Target, the bacterial UPF0102 protein TAGGR_1380: MGRIDTGKEGEKLAIDYLLARGYKILEKNFRTNFGEIDIIAKHGKYIVIIEVKRRISENFGSPEIAVNQRKQEKLKKLALYYLCKLGKDYPVRFDVIAIKDKQIVHIENAFY

Starting design, a 64-residue minibinder: MFEVRIDKMKNLAIVFDPNGKEYKFKPSKESIKEVEKILKSSGSISSREIMRKVMKVLIENPIQ

Structure prediction before any mutation:
Amino acid sequence: MGRIDTGKEGEKLAIDYLLARGYKILEKNFRTNFGEIDIIAKHGKYIVIIEVKRRISENFGSPEIAVNQRKQEKLKKLALYYLCKLGKDYPVRFDVIAIKDKQIVHIENAFY
Amino acid sequence: MFEVRIDKMKNLAIVFDPNGKEYKFKPSKESIKEVEKILKSSGSISSREIMRKVMKVLIENPIQ
């Protein structure tokens, strides 16, 4: 049984999971010269910034769903940039979706 | 309200969101000058549009 290890297949699983749960997908792979956001979605009042973690091994890296401090700072700056492009203010949430053998773990409010 | 502070000696820009949260950037000298130009020429444009322009400079011209 193969892992989902391509960016496209992992992203598709995450997108399908989110759509099934009432999220609206606003951006996929939002890229800037500063960095990128895997998924930007809207859920209720929130703009949700989503980091997709792939290549989760049962033997190693299982608790590797944490986002390191440098990446958190980068994502927060990118989120601010995206918010500045919108017509009104939204509360922002930072989530992680971890994919392990086609199973999804969704951590809401993974950091602030 | 958004706020921007710049320190041209240290090539530092600090953006504050409406909740007072700090976002620190280390832009190039060229980017600092561009941010300064946007802030000085802000006349009748909205605070949000000013911030959009500032953020575009800081994000799309990464630190050297």
């Amino acid at each position: 049984m193969g892992r989902i290890d391509t960016g496209k297949e992992g992203e598709k699983l995450a997108i399908d999971y989110l759509l099934a749960r009432g999220y609206k997908i606003l951006e996929k792979n939002f890229r800037t010269n500063f960095g990128e956001i895997d998924i930007i979605a809207k859920h209720g009042k929130y703009i949700v910034i989503i980091e997709v973690k792939r290549r989760i091994s049962e033997n190693f890296g299982s608790p590797e769903i944490a986002v390191n401090q440098r990446k958190q700072e980068k994502l927060k700056k990118l989120a601010l940039y995206y918010l500045c492009k919108l017509g009104k203010d939204y509360p922002v949430r930072f989530d992680v979706i971890a994919i392990k053998d086609k199973q999804i773990v969704h951590i809401e409010n993974a950091f602030y | 309200m958004f706020e921007v502070r710049i320190d041209k000696m240290k090539n530092l820009a600090i953006v504050f969101d409406p909740n007072g949260k700090e976002y620190k950037f280390k832009p190039s000298k060229e980017s600092i000058k561009e941010v300064e130009k946007i802030l000085k020429s802000s006349g009748s444009i909205s605070s949000r549009e000013i911030m959009r322009k500032v953020m575009k400079v800081l994000i799309e011209n990464p630190i050297q």

The site on the target includes helical residues from E73 to K85, the following loop through D89, and a separate stretch, T32 to F34. It mixes lysines with hydrophobic side chains. Structures and outcomes here are all computed, with no lab measurement.

Every swap is made in the binder. The running best begins as the starting design, which the model cannot confidently place on the target.

## Candidate 1

Does K24->Q/M55->Q improve or worsen binding?

Prediction: It worsens it. Glutamine removes a charge from the binder's third strand and a hydrophobic side chain from its second helix. Neither design docks convincingly, so contacts cannot explain the drop.

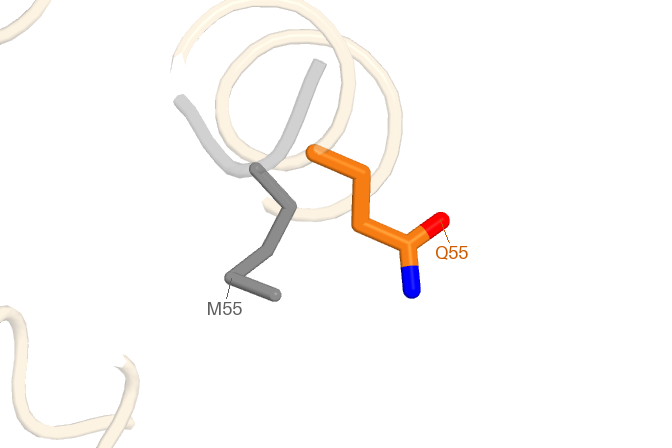
M55->Q, old side chain gray and new orange, with the old binder laid onto the new pose and no target residue (blue) close enough to draw. Here and below, any dashes link polar atoms that lie close in one sampled model; the text follows the consensus of the predictions, so the two can differ.

## Candidate 2

If built, would E3->K/F25->W beat the running best?

Prediction: Most likely, yes. A credible pose appears, with W25 on the third strand resting against target K77. A broad indole ring suits lysine's long side chain. K3, on the first strand, makes no lasting contact, but the credit cannot be divided. Both swaps carry forward.

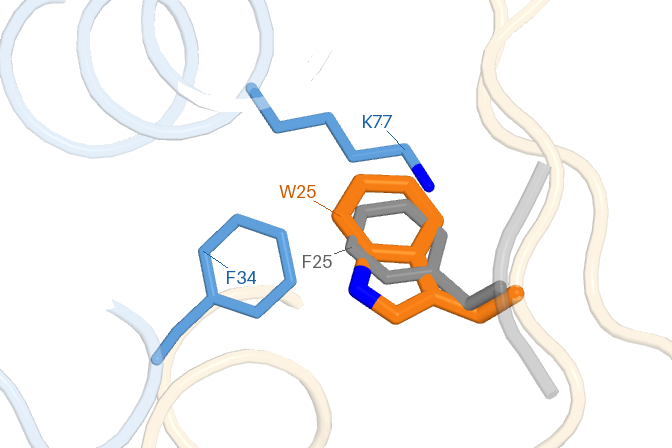
F25->W with target F34 and K77.

## Candidate 3

Would L12->I outcompete the running best for the target?

Prediction: Plausibly not; they look evenly matched. Neither side chain at this second-strand position keeps hold of the target, and L12 stays.

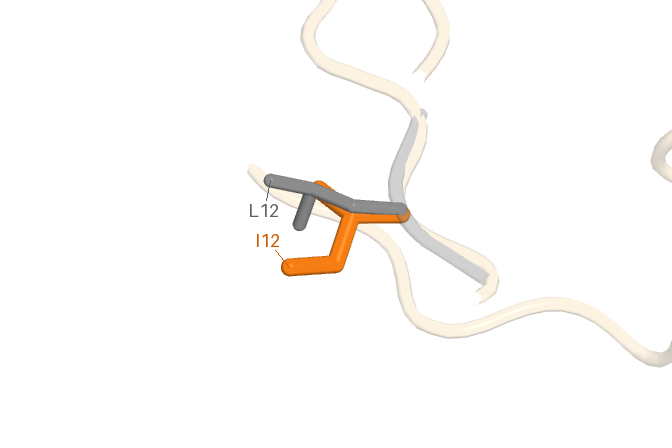
L12->I, with no target residue close enough to draw.

## Candidate 4

Is Y23->E/P62->L good or bad for binding?

Prediction: Bad, by a large margin. Third-strand Y23 lies against target K76, K77 and L80, while loop residue P62 meets target N33 and F34. With both replaced, the pose becomes unreliable. Glutamate's charge might suit the lysines, but it offers L80 little hydrophobic surface. Either swap could be responsible.

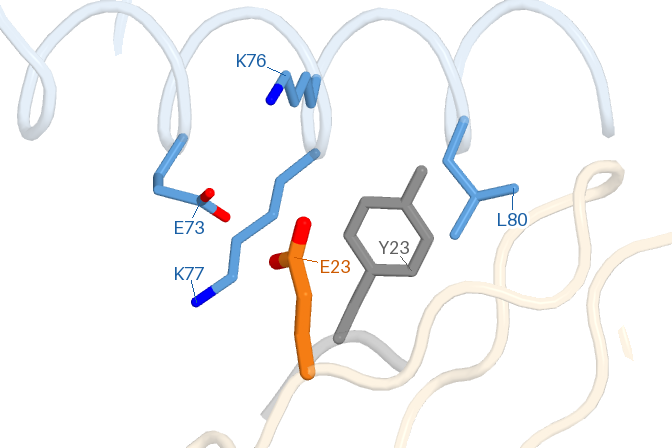
Y23->E laid onto the earlier design's pose, with target E73, K76, K77 and L80.

## Candidate 5

Would a Y23->Q/R48->W variant beat the running best?

Prediction: Probably not; it would fall short. Q23 still meets target K77 and L80 and hydrogen-bonds to the K76 backbone. On the second helix, W48 covers target C84 and G87 to D89, but gives up arginine's salt bridge to D89 and hydrogen bond to the L83 backbone. Those losses may matter, though contacts also shift elsewhere.

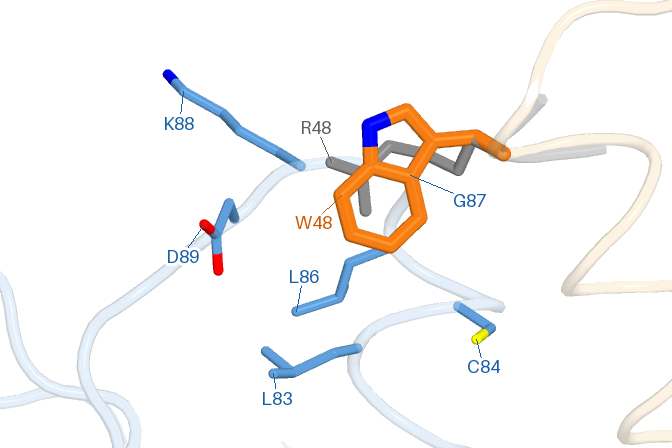
R48->W with target L83, C84 and L86 to D89.

## Candidate 6

Could I59->V/E60->D outcompete the running best?

Prediction: Yes, plausibly it could. Both second-helix side chains get shorter. V59 lets go of target L78 but keeps T32, Y81 and F34, including a backbone hydrogen bond to F34. D60 holds target N33 through its backbone alone, losing glutamate's side-chain bond. Binder W25 now reaches target F34, so the trimming may allow a closer fit. Both swaps are kept.

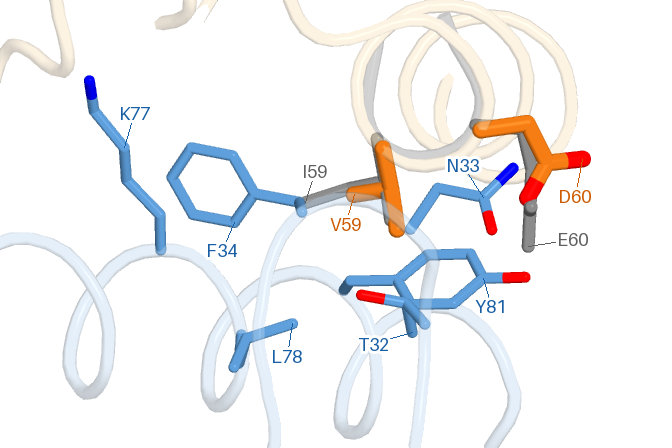
I59->V/E60->D with target T32, N33, F34, K77, L78 and Y81.

## Candidate 7

Does Y23->H/K24->P help or hurt binding?

Prediction: Neither; it looks neutral. H23 keeps a ring against target K76 and L80, though it loses K77. Position 24 hydrogen-bonds to target K77 through its backbone, and proline preserves that. Neither swap is adopted.

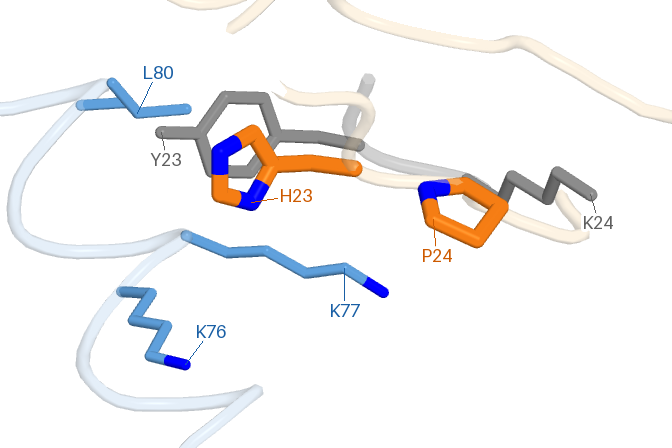
Y23->H/K24->P with target K76, K77 and L80.

## Candidate 8

Assuming F2->M were built, would it beat the running best?

Prediction: Most likely, yes. Both loop side chains touch target L80 and C84, and binder M51 actually loses its packing against C84. The contacts don't explain the gain, though flexible methionine may fit this hydrophobic patch better than a rigid ring. M2 carries forward.

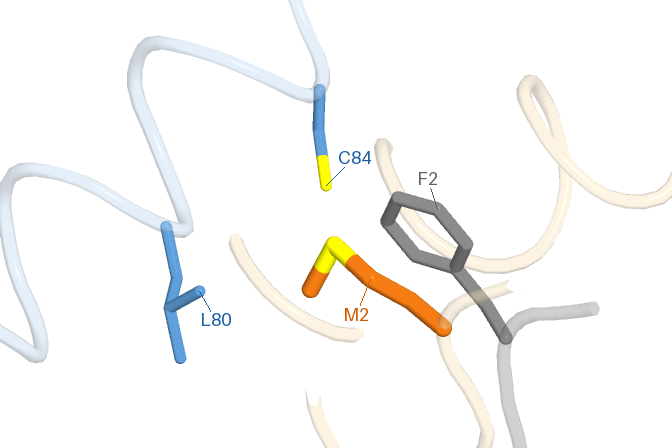
F2->M with target L80 and C84.

## Candidate 9

Would P27->V outcompete the running best?

Prediction: Yes, plausibly it would. Neither residue in this loop makes lasting target contact, so any benefit is presumably indirect, perhaps from freeing the backbone of proline's constraint. V27 is kept.

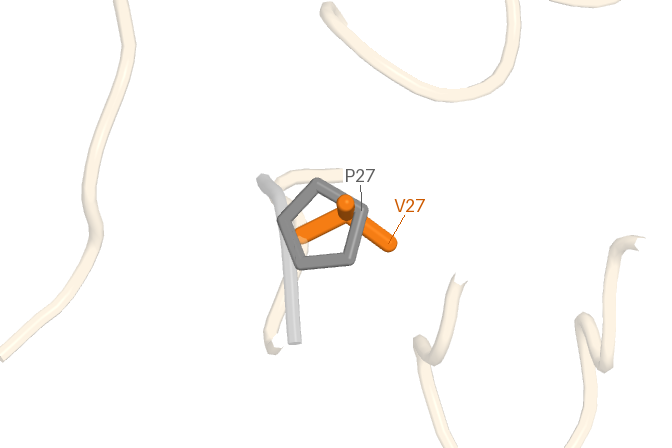
P27->V, with no target residue close enough to draw.

## Candidate 10

Does K24->P alone improve or worsen binding?

Prediction: Neither. The backbone hydrogen bond to target K77 survives again, suggesting the lysine side chain adds little. Binder R52 slips off target K85 without apparent cost. K24 stays.

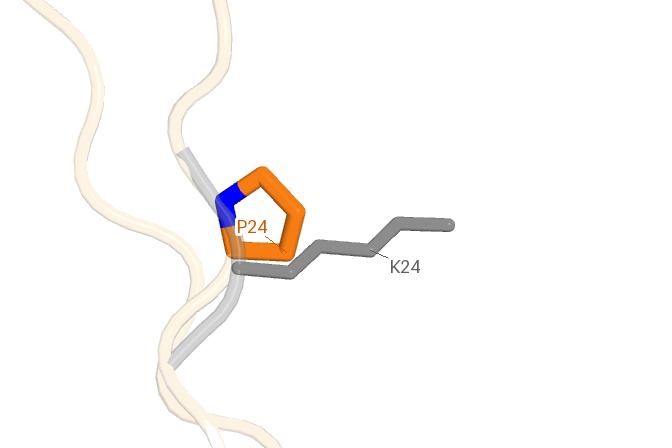
K24->P, with no target residue close enough to draw.

## Candidate 11

If built, would P18->T/Y23->H beat the running best?

Prediction: Probably not; they'd be even. Loop position 18 has no persistent target contact either way. Y23 now spans target E73, K76, K77 and L80, while the smaller H23 covers just K77 and L80, apparently enough. Neither swap is kept.

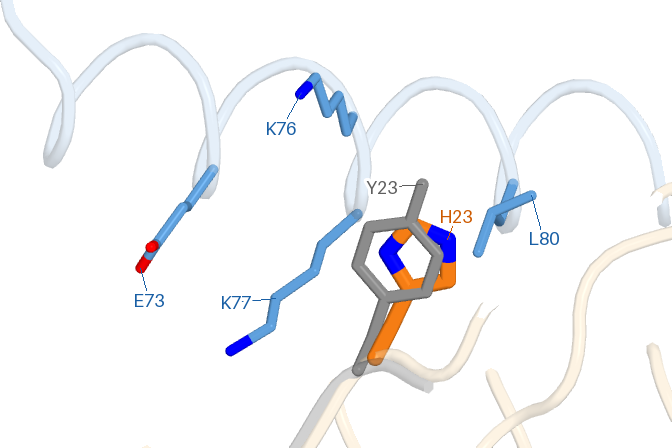
Y23->H with target E73, K76, K77 and L80.

## Candidate 12

Would Y23->H by itself outcompete the running best?

Prediction: Plausibly not; they look evenly matched. Histidine retains target K76, K77 and L80 and loses E73. Tyrosine's extra reach seems dispensable, but Y23 stays.

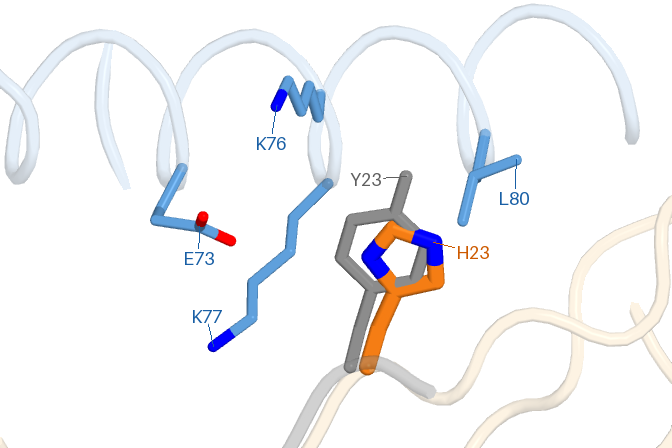
Y23->H alone, with target E73, K76, K77 and L80.

## Candidate 13

Does M2->Y/R48->A strengthen or weaken binding?

Prediction: It weakens it. Y2 keeps target L80 but loses C84. Alanine is too short to replace R48's contacts with target G87 and K88, and cannot form its salt bridge to D89. This echoes the earlier loss of arginine, though both tests include a second swap.

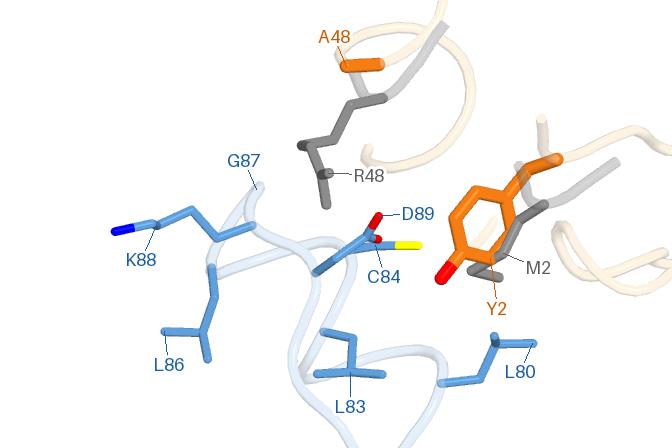
M2->Y/R48->A with target L80, L83, C84 and L86 to D89.

## Candidate 14

Would a V59->I/D60->Y variant beat the running best?

Prediction: Probably not; it would fall short. I59 regains target L78, Y60 adds packing on target T32, N33 and Y81, and the backbone hydrogen bonds persist. Extra contact doesn't pay here. Together with candidate 6, this suggests the pair fits best when compact.

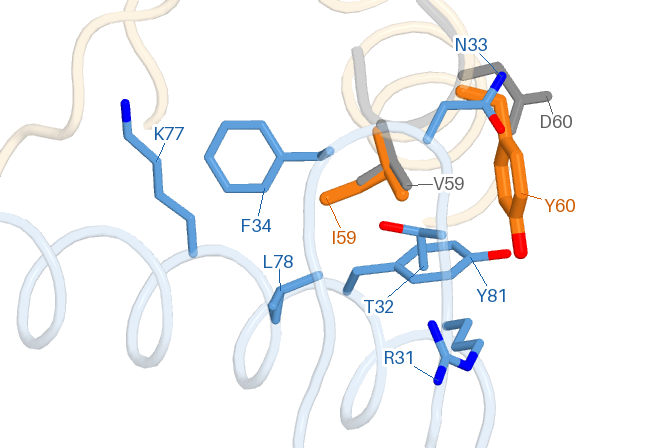
V59->I/D60->Y with target R31 to F34, K77, L78 and Y81.

## Candidate 15

Could S41->L outcompete the running best?

Prediction: Plausibly not; they look level. This first-helix position doesn't engage the target as serine or leucine, so the added hydrophobic surface finds no partner there. S41 stays.

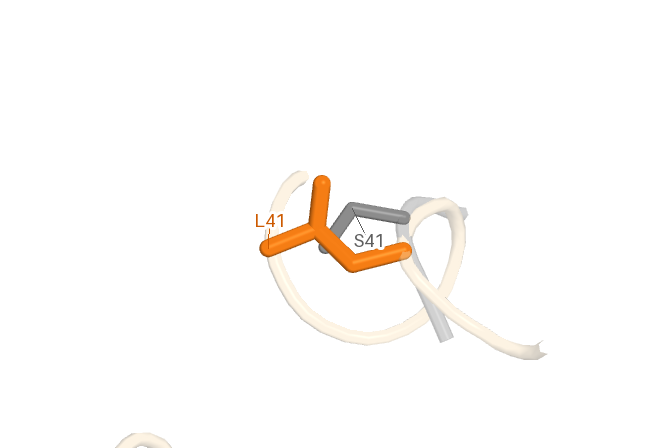
S41->L, with no target residue close enough to draw.

## Candidate 16

Does M55->I/K56->D improve or worsen binding?

Prediction: It worsens it greatly. On the second helix, M55 spans target L80 and Y81, while the shorter, branched isoleucine reaches only Y81. Position 56 merely grazes target Y81 with either charge. Binder R48 and R52 also lose their packing on target K88 and K85, respectively. Methionine's reach may be important, but aspartate, which suits helices poorly, could contribute too.

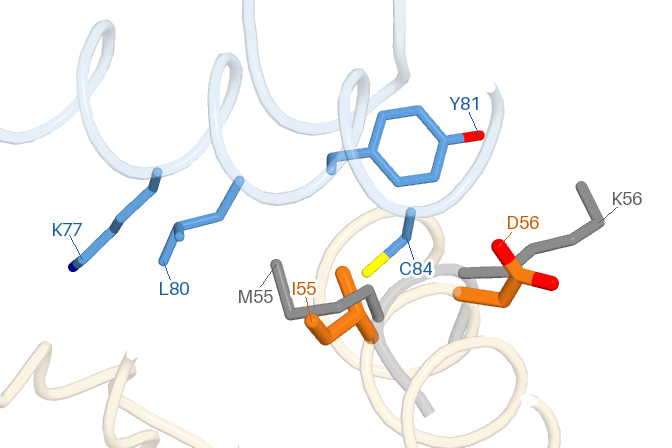
M55->I/K56->D with target K77, L80, Y81 and C84.

## Candidate 17

If built, would K53->R beat the running best?

Prediction: Probably not; they'd be even. The swap conserves charge at a second-helix position where neither residue holds the target. K53 stays.

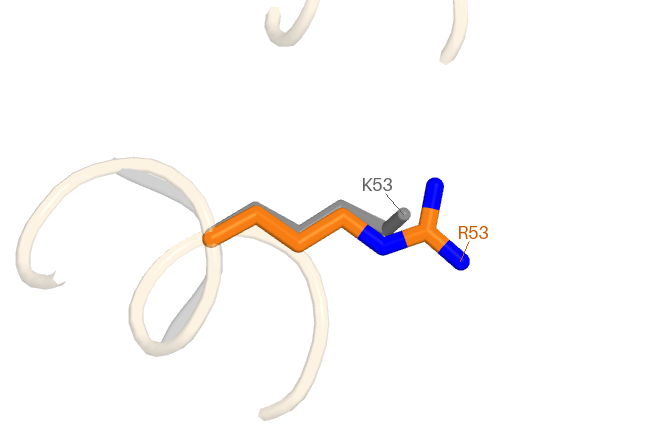
K53->R, with no target residue close enough to draw.

## Candidate 18

Would M51->R outcompete the running best?

Prediction: No, plausibly it would lose. Both side chains only brush target C84, but binder R48 loses its contact with target K88. Another positive charge on this helix, near binder R48 and R52, may unsettle the arrangement. M51 stays.

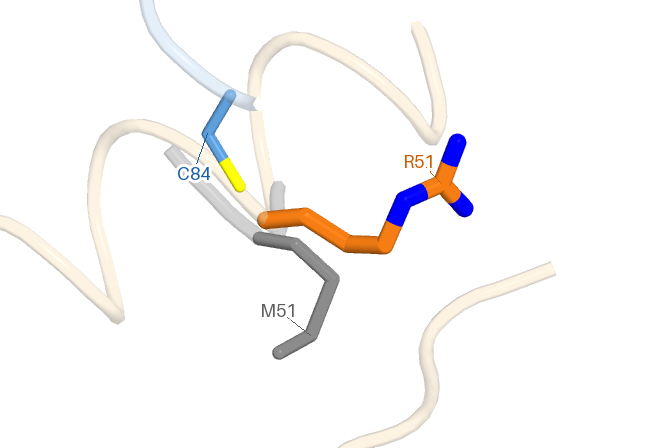
M51->R with target C84.

## The overall best

Candidate 9 comes out on top, carrying F2->M/E3->K/F25->W/P27->V/I59->V/E60->D. It has a confidently modelled interface and is predicted to bind far better than the start.

Final sequence: MMKVRIDKMKNLAIVFDPNGKEYKWKVSKESIKEVEKILKSSGSISSREIMRKVMKVLVDNPIQ

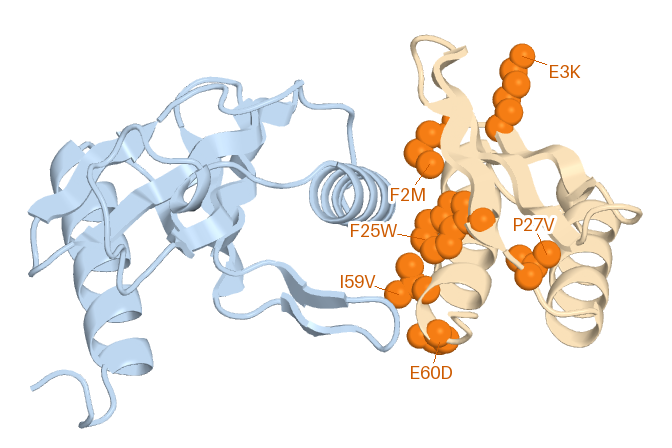
The final complex, target pale blue and binder pale orange, with side chains that differ from the start as orange spheres.

## What this target wants

The predictions favor hydrophobic cover for target L80, Y81 and C84, supplied by binder methionines 2 and 55. Along the target's K76 and K77 they favor rings: tyrosine or histidine at binder position 23, and tryptophan at 25, which also meets target F34. Position 24 works through its backbone and tolerates proline.

At one end of the site, the favored design pairs binder R48 with target D89 and rests R52 against target C84 and K85. At the other, compact V59 and D60 make backbone hydrogen bonds to target F34 and N33, with binder P62 alongside. Away from the interface, valine is preferred to proline at 27, while the swaps tried at 12, 41 and 53 make little difference.

The predictions argue against arginine at 51. They also caution against enlarging 59 and 60, removing R48, losing the ring at 23, or replacing M55 or P62, although these warnings all come from paired swaps whose individual effects remain uncertain.